Mutations in a minibinder against a PKD domain-containing protein

The target is a PKD domain-containing protein from Bacteroidota.

Target sequence: MALLVILVSENSCLYRQFPIPDFEIQDDITAPGLITLINKSENYEYIYYDIQFRGDDGGLVEYDNAPDEQEHVFTEHGYYEITITAENEGHLQSCSKYYHFE

Starting binder sequence: DKNELAKKITELFKKDLPNVDPEIRKKLQRKAIRFGAKQMDKDPSISLEKLASIAEEFLSELKSDPELLAEAAPYLEVAKNIFKRAVKEVQ

Backbone model:
Amino acid sequence: MALLVILVSENSCLYRQFPIPDFEIQDDITAPGLITLINKSENYEYIYYDIQFRGDDGGLVEYDNAPDEQEHVFTEHGYYEITITAENEGHLQSCSKYYHFE
Amino acid sequence: DKNELAKKITELFKKDLPNVDPEIRKKLQRKAIRFGAKQMDKDPSISLEKLASIAEEFLSELKSDPELLAEAAPYLEVAKNIFKRAVKEVQ
Repeated sequence: MALLVILVSENSCLYRQFPIPDFEIQDDITAPGLITLINKSENYEYIYYDIQFRGDDGGLVEYDNAPDEQEHVFTEHGYYEITITAENEGHLQSCSKYYHFE
Repeated sequence: DKNELAKKITELFKKDLPNVDPEIRKKLQRKAIRFGAKQMDKDPSISLEKLASIAEEFLSELKSDPELLAEAAPYLEVAKNIFKRAVKEVQ
């Protein structure tokens, strides 16, 4: 009985341990190339962003342990893939959005 | 996979540094998890033949962080060894 309860509790905790990554990208037409990444994640202890330029493998910008509002300035026009990763007790989940800097 | 490595890293930090301030331990864990994720993006299985040099690269990254040097200097070598062991155990 006690062992079964422990195993069931551990399975239930597994679902509660997964973070839910989410973010918004805000830009301002009056400040071209400036964006703000707004963390909307839930059930996490820390987040980080990766911003990958889609035209070249070497164009990666990282924001580790980022605040709820993270500013970024693009220097090259093009397409970017922006990925947030949320971490909770060793569990990682990510989601991505594309951004076009015209 | 990145999740298996992150789970092993977390487990080993709790096991090997149980009496360290949880904030310091978590900072080291986050750095190890992030570094491991970046290494797996380059090579999904992380080469065991190059593990020693990869682990030294991780240690160098830790030493380049002035906040970690101020708060966690005695634990940086342990963090490197935990990372190395975590990689071996998930392979």

All structures and binding effects described here come from a prediction model, not from laboratory tests.

The first variant makes E23K, R30H and Q39E in the binder's second helix. R30 rests against target Y46, while E23 and Q39 have no lasting contacts. Applied to the starting design, the trio is predicted to favor binding strongly and becomes the reference. H30 packs against target Y46 and Y48 and hydrogen-bonds to D64 and E87; K23 grazes Y46, and E39 stays free. Binder K26 gains contacts with target E45 and E89, and the K27 backbone hydrogen-bonds to Y46. A compact, polar ring plausibly suits this aromatic, acidic patch, though no mutation is tested alone.

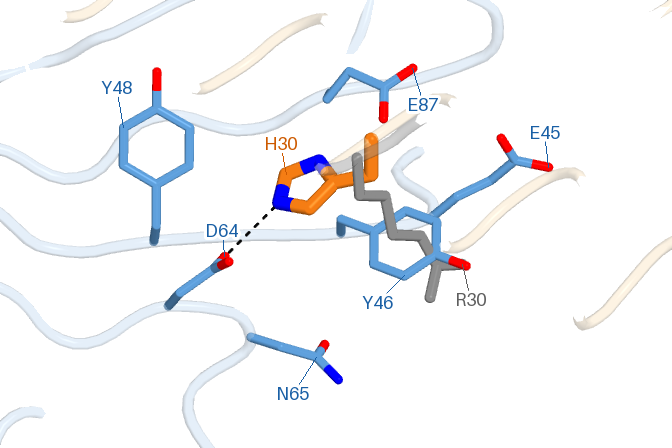
R30H, with the old side chain gray, the new one orange, and target residues including Y46, Y48, D64 and E87 blue. The close-ups each come from a single predicted structure, whose polar contacts are dashed; the text counts only contacts that most of the models share.

N3D and K31I change a binder asparagine that hydrogen-bonds to the target L92 backbone and a lysine that pairs with target D64. The variant is predicted to be far less able to bind. The model cannot place it reliably. Isoleucine cannot form the salt bridge, and aspartate brings negative charge toward an acidic target; either could be responsible.

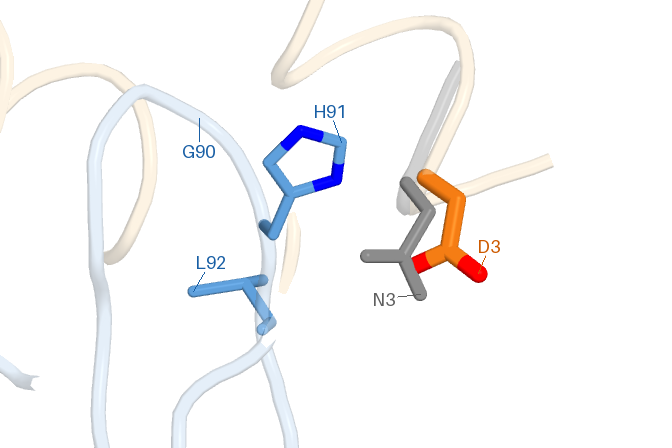
N3D overlaid on the reference pose, near target G90, H91 and L92.

V78S alters a fourth-helix position with no steady hold on the target. Relative to the reference, it is predicted to bind worse. S78 also stays clear, but although binder N3 gains packing on target L92, K26 loses its packing on E45, K27 its bond to Y46, and H30 its packing on Y48. The valine may support the binder's fold.

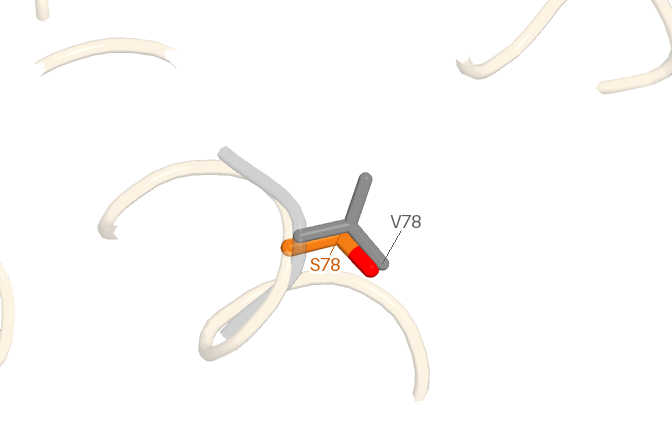
V78S, with no target residue close enough to draw.

H30V and I33H replace the binder's histidine at the target tyrosines and an isoleucine lying against target E87 and L92. Predicted binding trails the reference by a wide margin. No dependable complex emerges. Valine lacks histidine's hydrogen bonds, and a polar ring at 33 may suit L92 poorly.

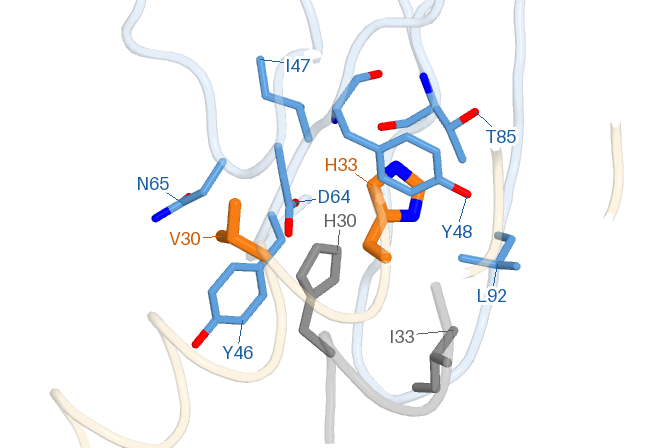
H30V and I33H overlaid on the reference pose, near target Y46, Y48, D64 and L92.

A6L, K7E and K26E come together. Binder A6 touches target G90, K7 lies against H91, and K26 packs on E45 and Y46 while forming salt bridges with E45 and E89. In the model, this looks like a large step backward. Its placement is uncertain. Glutamate at 26 would face like charges, and leucine may crowd G90, but the effects cannot be separated.

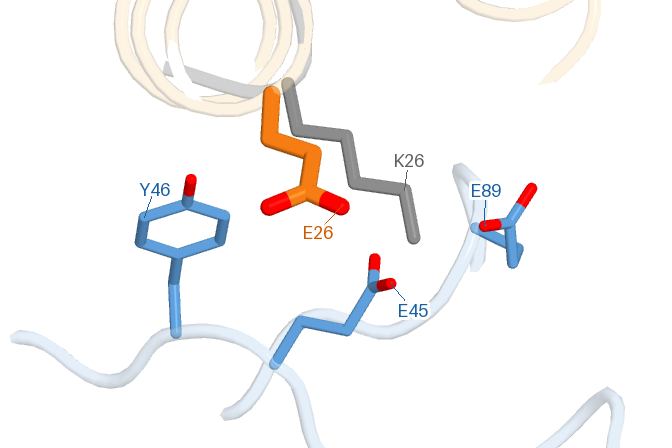
K26E overlaid on the reference pose, near target E45, Y46 and E89.

L76M changes a fourth-helix leucine that makes no regular target contact. The prediction is a worse binder. Methionine makes none either, so the contacts do not explain the loss.

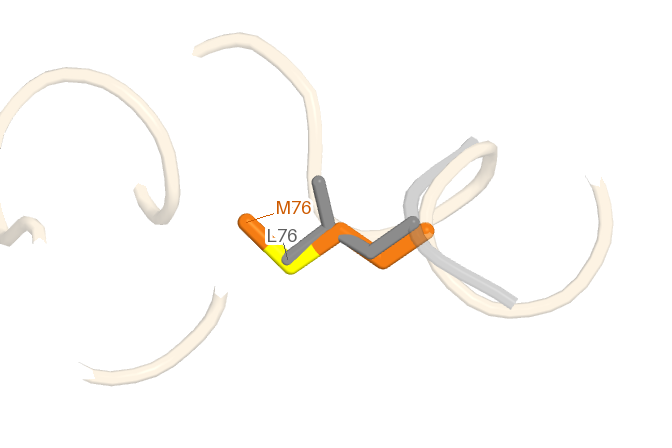
L76M, with no target residue within drawing range.

D1S replaces the binder's first residue, which has no stable target contact. Applied to the reference, it is predicted to disfavor binding heavily. S1 remains free, while binder K27 loses its bond to target Y46 and H30 its packing on Y48. The cause of these indirect changes is unclear, but removing negative charge evidently does not always help.

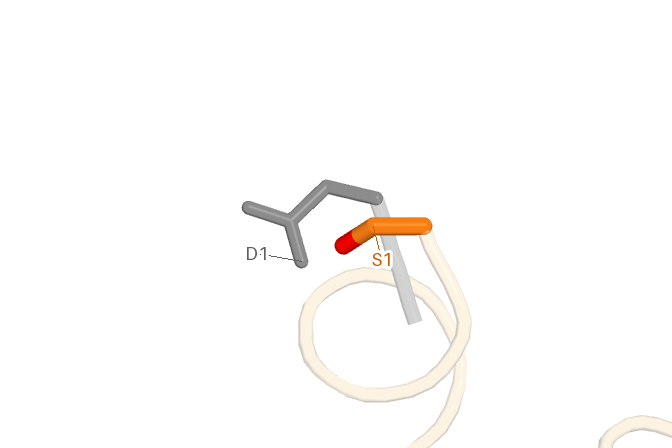
D1S, with no target residue near enough to show.

K23L and R34I remove two positive charges from the binder's second helix. K23 only brushes target Y46, whereas R34 packs against Y48 and D64 and forms salt bridges with E62 and D64. The pair is expected to leave the binder much less able to bind. The model settles on no clear arrangement. Losing arginine's reach and charge is the likelier cause, given its more extensive contacts.

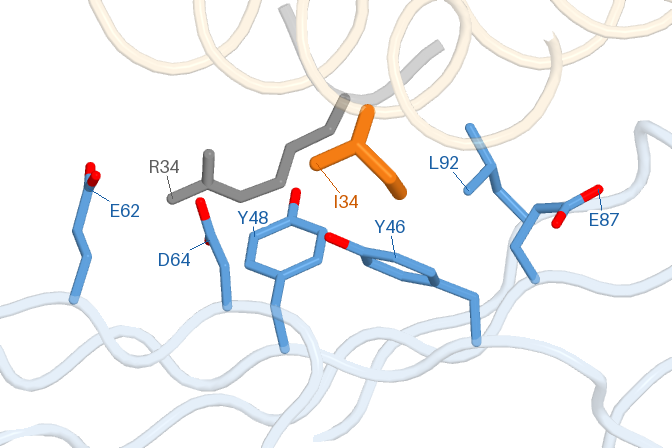
R34I near target Y48, E62 and D64.

K2E reverses the charge of a first-helix lysine that just grazes target L92. Relative to the reference, it is predicted to bind far worse. No trustworthy pose remains. So light a contact hardly explains this; longer-range repulsion from the acidic target is one possibility.

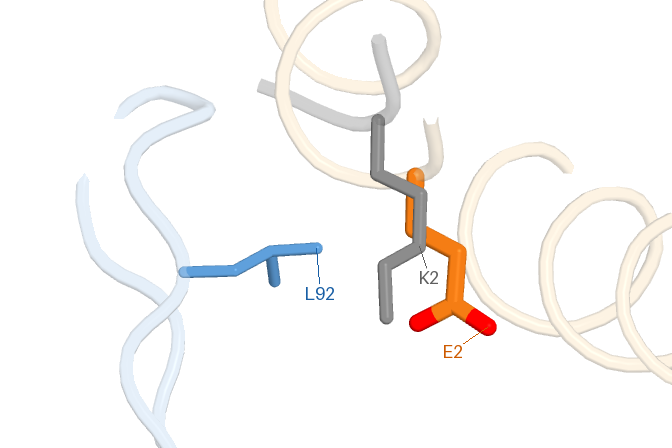
K2E beside target L92.

K26R and K38Y alter the binder lysine paired with target E45 and E89 and the one paired with D50 and E62. Computed binding falls well short of the reference. The docking is unresolved. Arginine keeps the charge at 26, though with a bulkier tip, so suspicion falls more on the uncharged tyrosine at 38.

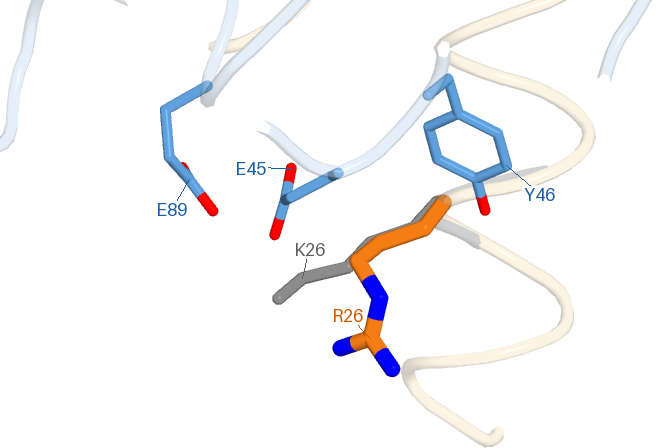
K26R overlaid on the reference pose, near target E45, Y46 and E89.

K38N changes only the binder lysine that bridges target D50 and E62. As modelled, the mutant looks like a major setback. It has no reliable position on the target. This isolates K38, and suggests that those carboxylates need a long, positive side chain, which neither asparagine nor tyrosine supplies.

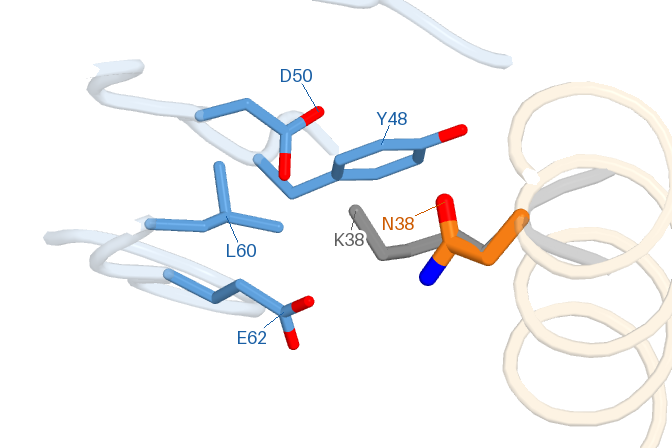
K38N overlaid on the reference pose, near target Y48, D50 and E62.

N3Y, H30Y and K31H replace the binder's hydrogen-bond partner for target L92, its histidine against Y46 and Y48, and its lysine paired with D64. The prediction is a much worse binder. The complex is poorly defined. Tyrosine may be too large at 3 or 30, and a mostly neutral histidine is probably a poor substitute for K31.

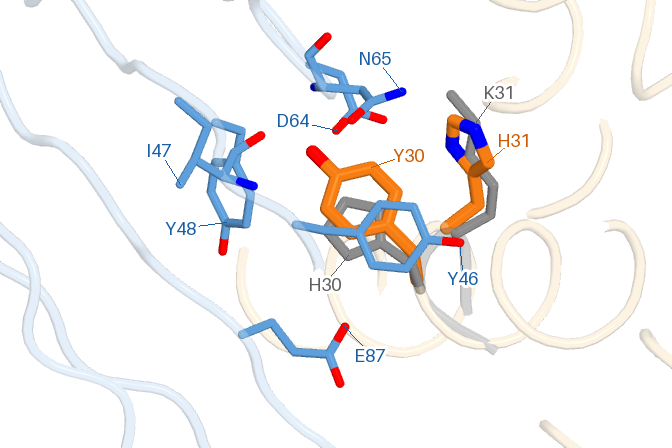
H30Y and K31H overlaid on the reference pose, near target Y46, Y48, D64 and E87.

A6V, H30S and I33L change binder residues that meet target G90, the tyrosine pair, and E87 and L92, respectively. Together they are predicted to disfavor binding sharply. The model finds no convincing fit. Serine is probably too short to reproduce histidine's contacts, though added bulk at 6 or altered branching at 33 could contribute.

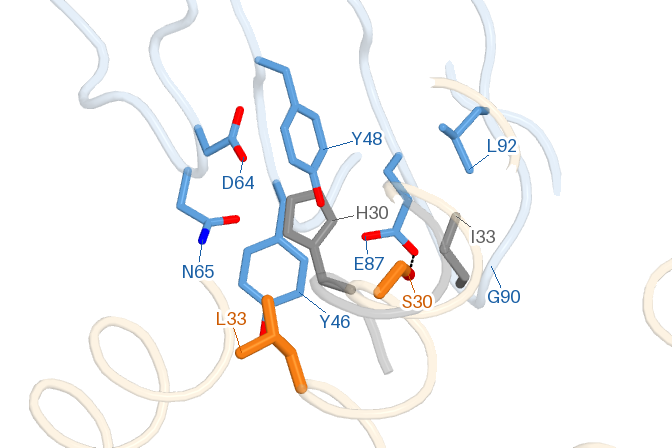
H30S and I33L near target Y46, Y48, E87 and L92.

T10V swaps a first-helix threonine that lightly touches target E89 and G90. The variant is predicted to be better able to bind and becomes the reference. V10 packs against E89. Exchanging a hydroxyl for a methyl keeps the shape and probably suits the nonpolar stem of that glutamate.

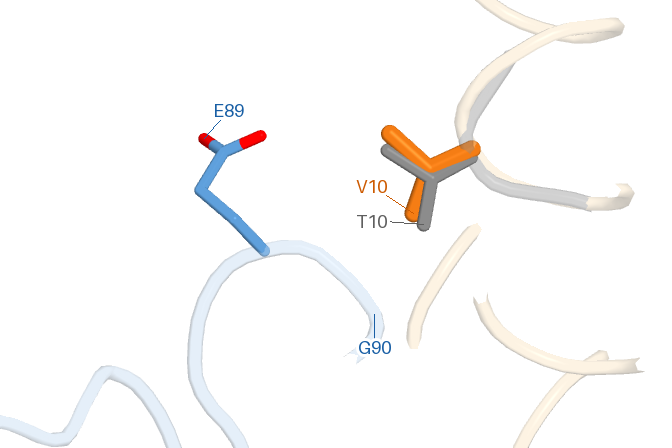
T10V beside target E89 and G90.

A6G and S45K change the binder alanine, now resting on target G90 and L92, and a binder loop serine with no persistent contact. Relative to the reference, the pair is predicted to bind better, and both are kept. G6 only skims target G90, binder I33 gains packing on G90, and binder K45 stays free. Less bulk may let the target loop settle closer, or the added positive charge may help from a distance.

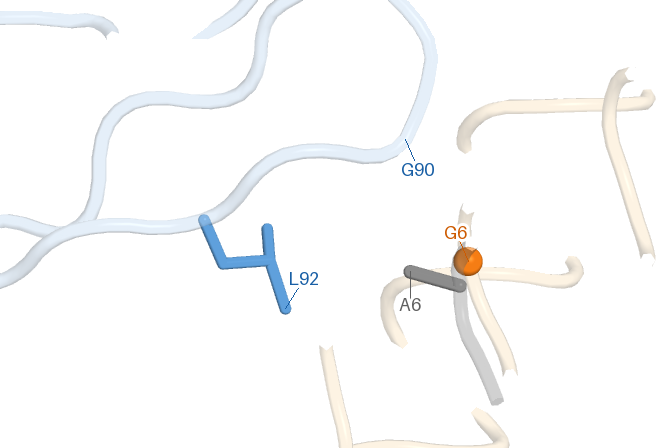
A6G beside target G90 and L92.

R34W and K38M replace the binder residues that form salt bridges with target D50, E62 and D64. Predicted binding lags far behind the reference. No binding mode stands out. Both replacements are large but uncharged, suggesting that bulk cannot stand in for charge here.

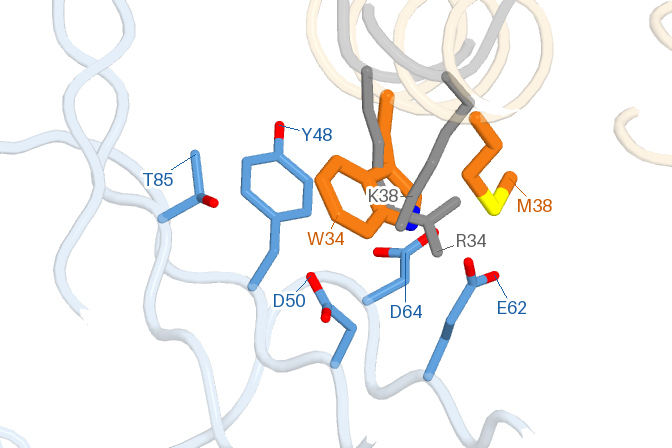
R34W and K38M near target Y48, D50, E62 and D64.

N3S and R34N shorten the binder's contact with the target L92 backbone and its arginine reaching Y48, E62 and D64. In the prediction, this looks like a big step backward. The binder's position is again uncertain. Like isoleucine and tryptophan, asparagine at 34 cannot make salt bridges, although each of these arrives with another mutation.

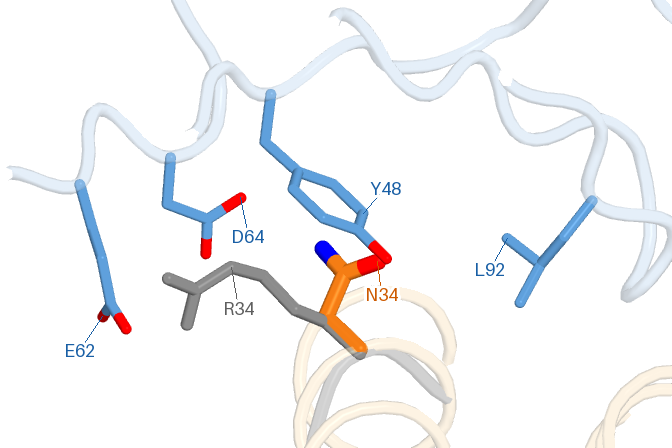
R34N overlaid on the reference pose, near target Y48, E62 and D64.

The best design carries A6G, T10V, E23K, R30H, Q39E and S45K. It has a confidently modelled interface and is predicted to bind far better than the start.

Final binder sequence: DKNELGKKIVELFKKDLPNVDPKIRKKLQHKAIRFGAKEMDKDPKISLEKLASIAEEFLSELKSDPELLAEAAPYLEVAKNIFKRAVKEVQ

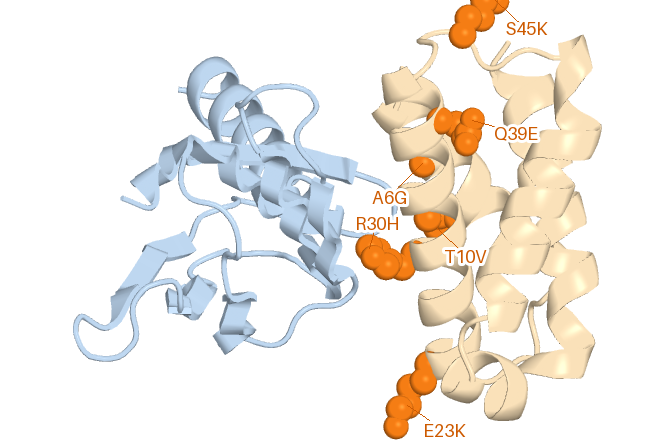
The final complex, with the target pale blue, the binder pale orange, and side chains that differ from the start as orange spheres.

For this target, the predictions favor long, positive side chains along the binder's second helix: K26 at target E45 and E89, K31 at D64, R34 at E62 and D64, and K38 at D50 and E62. Of these, only K38 is tested alone. On the same helix, histidine at 30 combines packing on target Y46 and Y48 with hydrogen bonds to D64 and E87, while nonpolar I33 covers E87, G90 and L92.

On the first helix, the predictions favor valine at 10 against target E89 and, less certainly, a minimal side chain at 6 near G90. The best design also keeps N3 at the target L92 backbone, K7 against H91 and K14 paired with E89.

The predictions argue against neutralizing or reversing the positive charges facing the target, adding bulk at 6, or replacing H30 with valine, tyrosine or serine, though most of that evidence comes from combined mutations. They also favor leaving binder D1, K2, L76 and V78 alone, since the single changes tried there lower predicted binding despite little or no direct contact.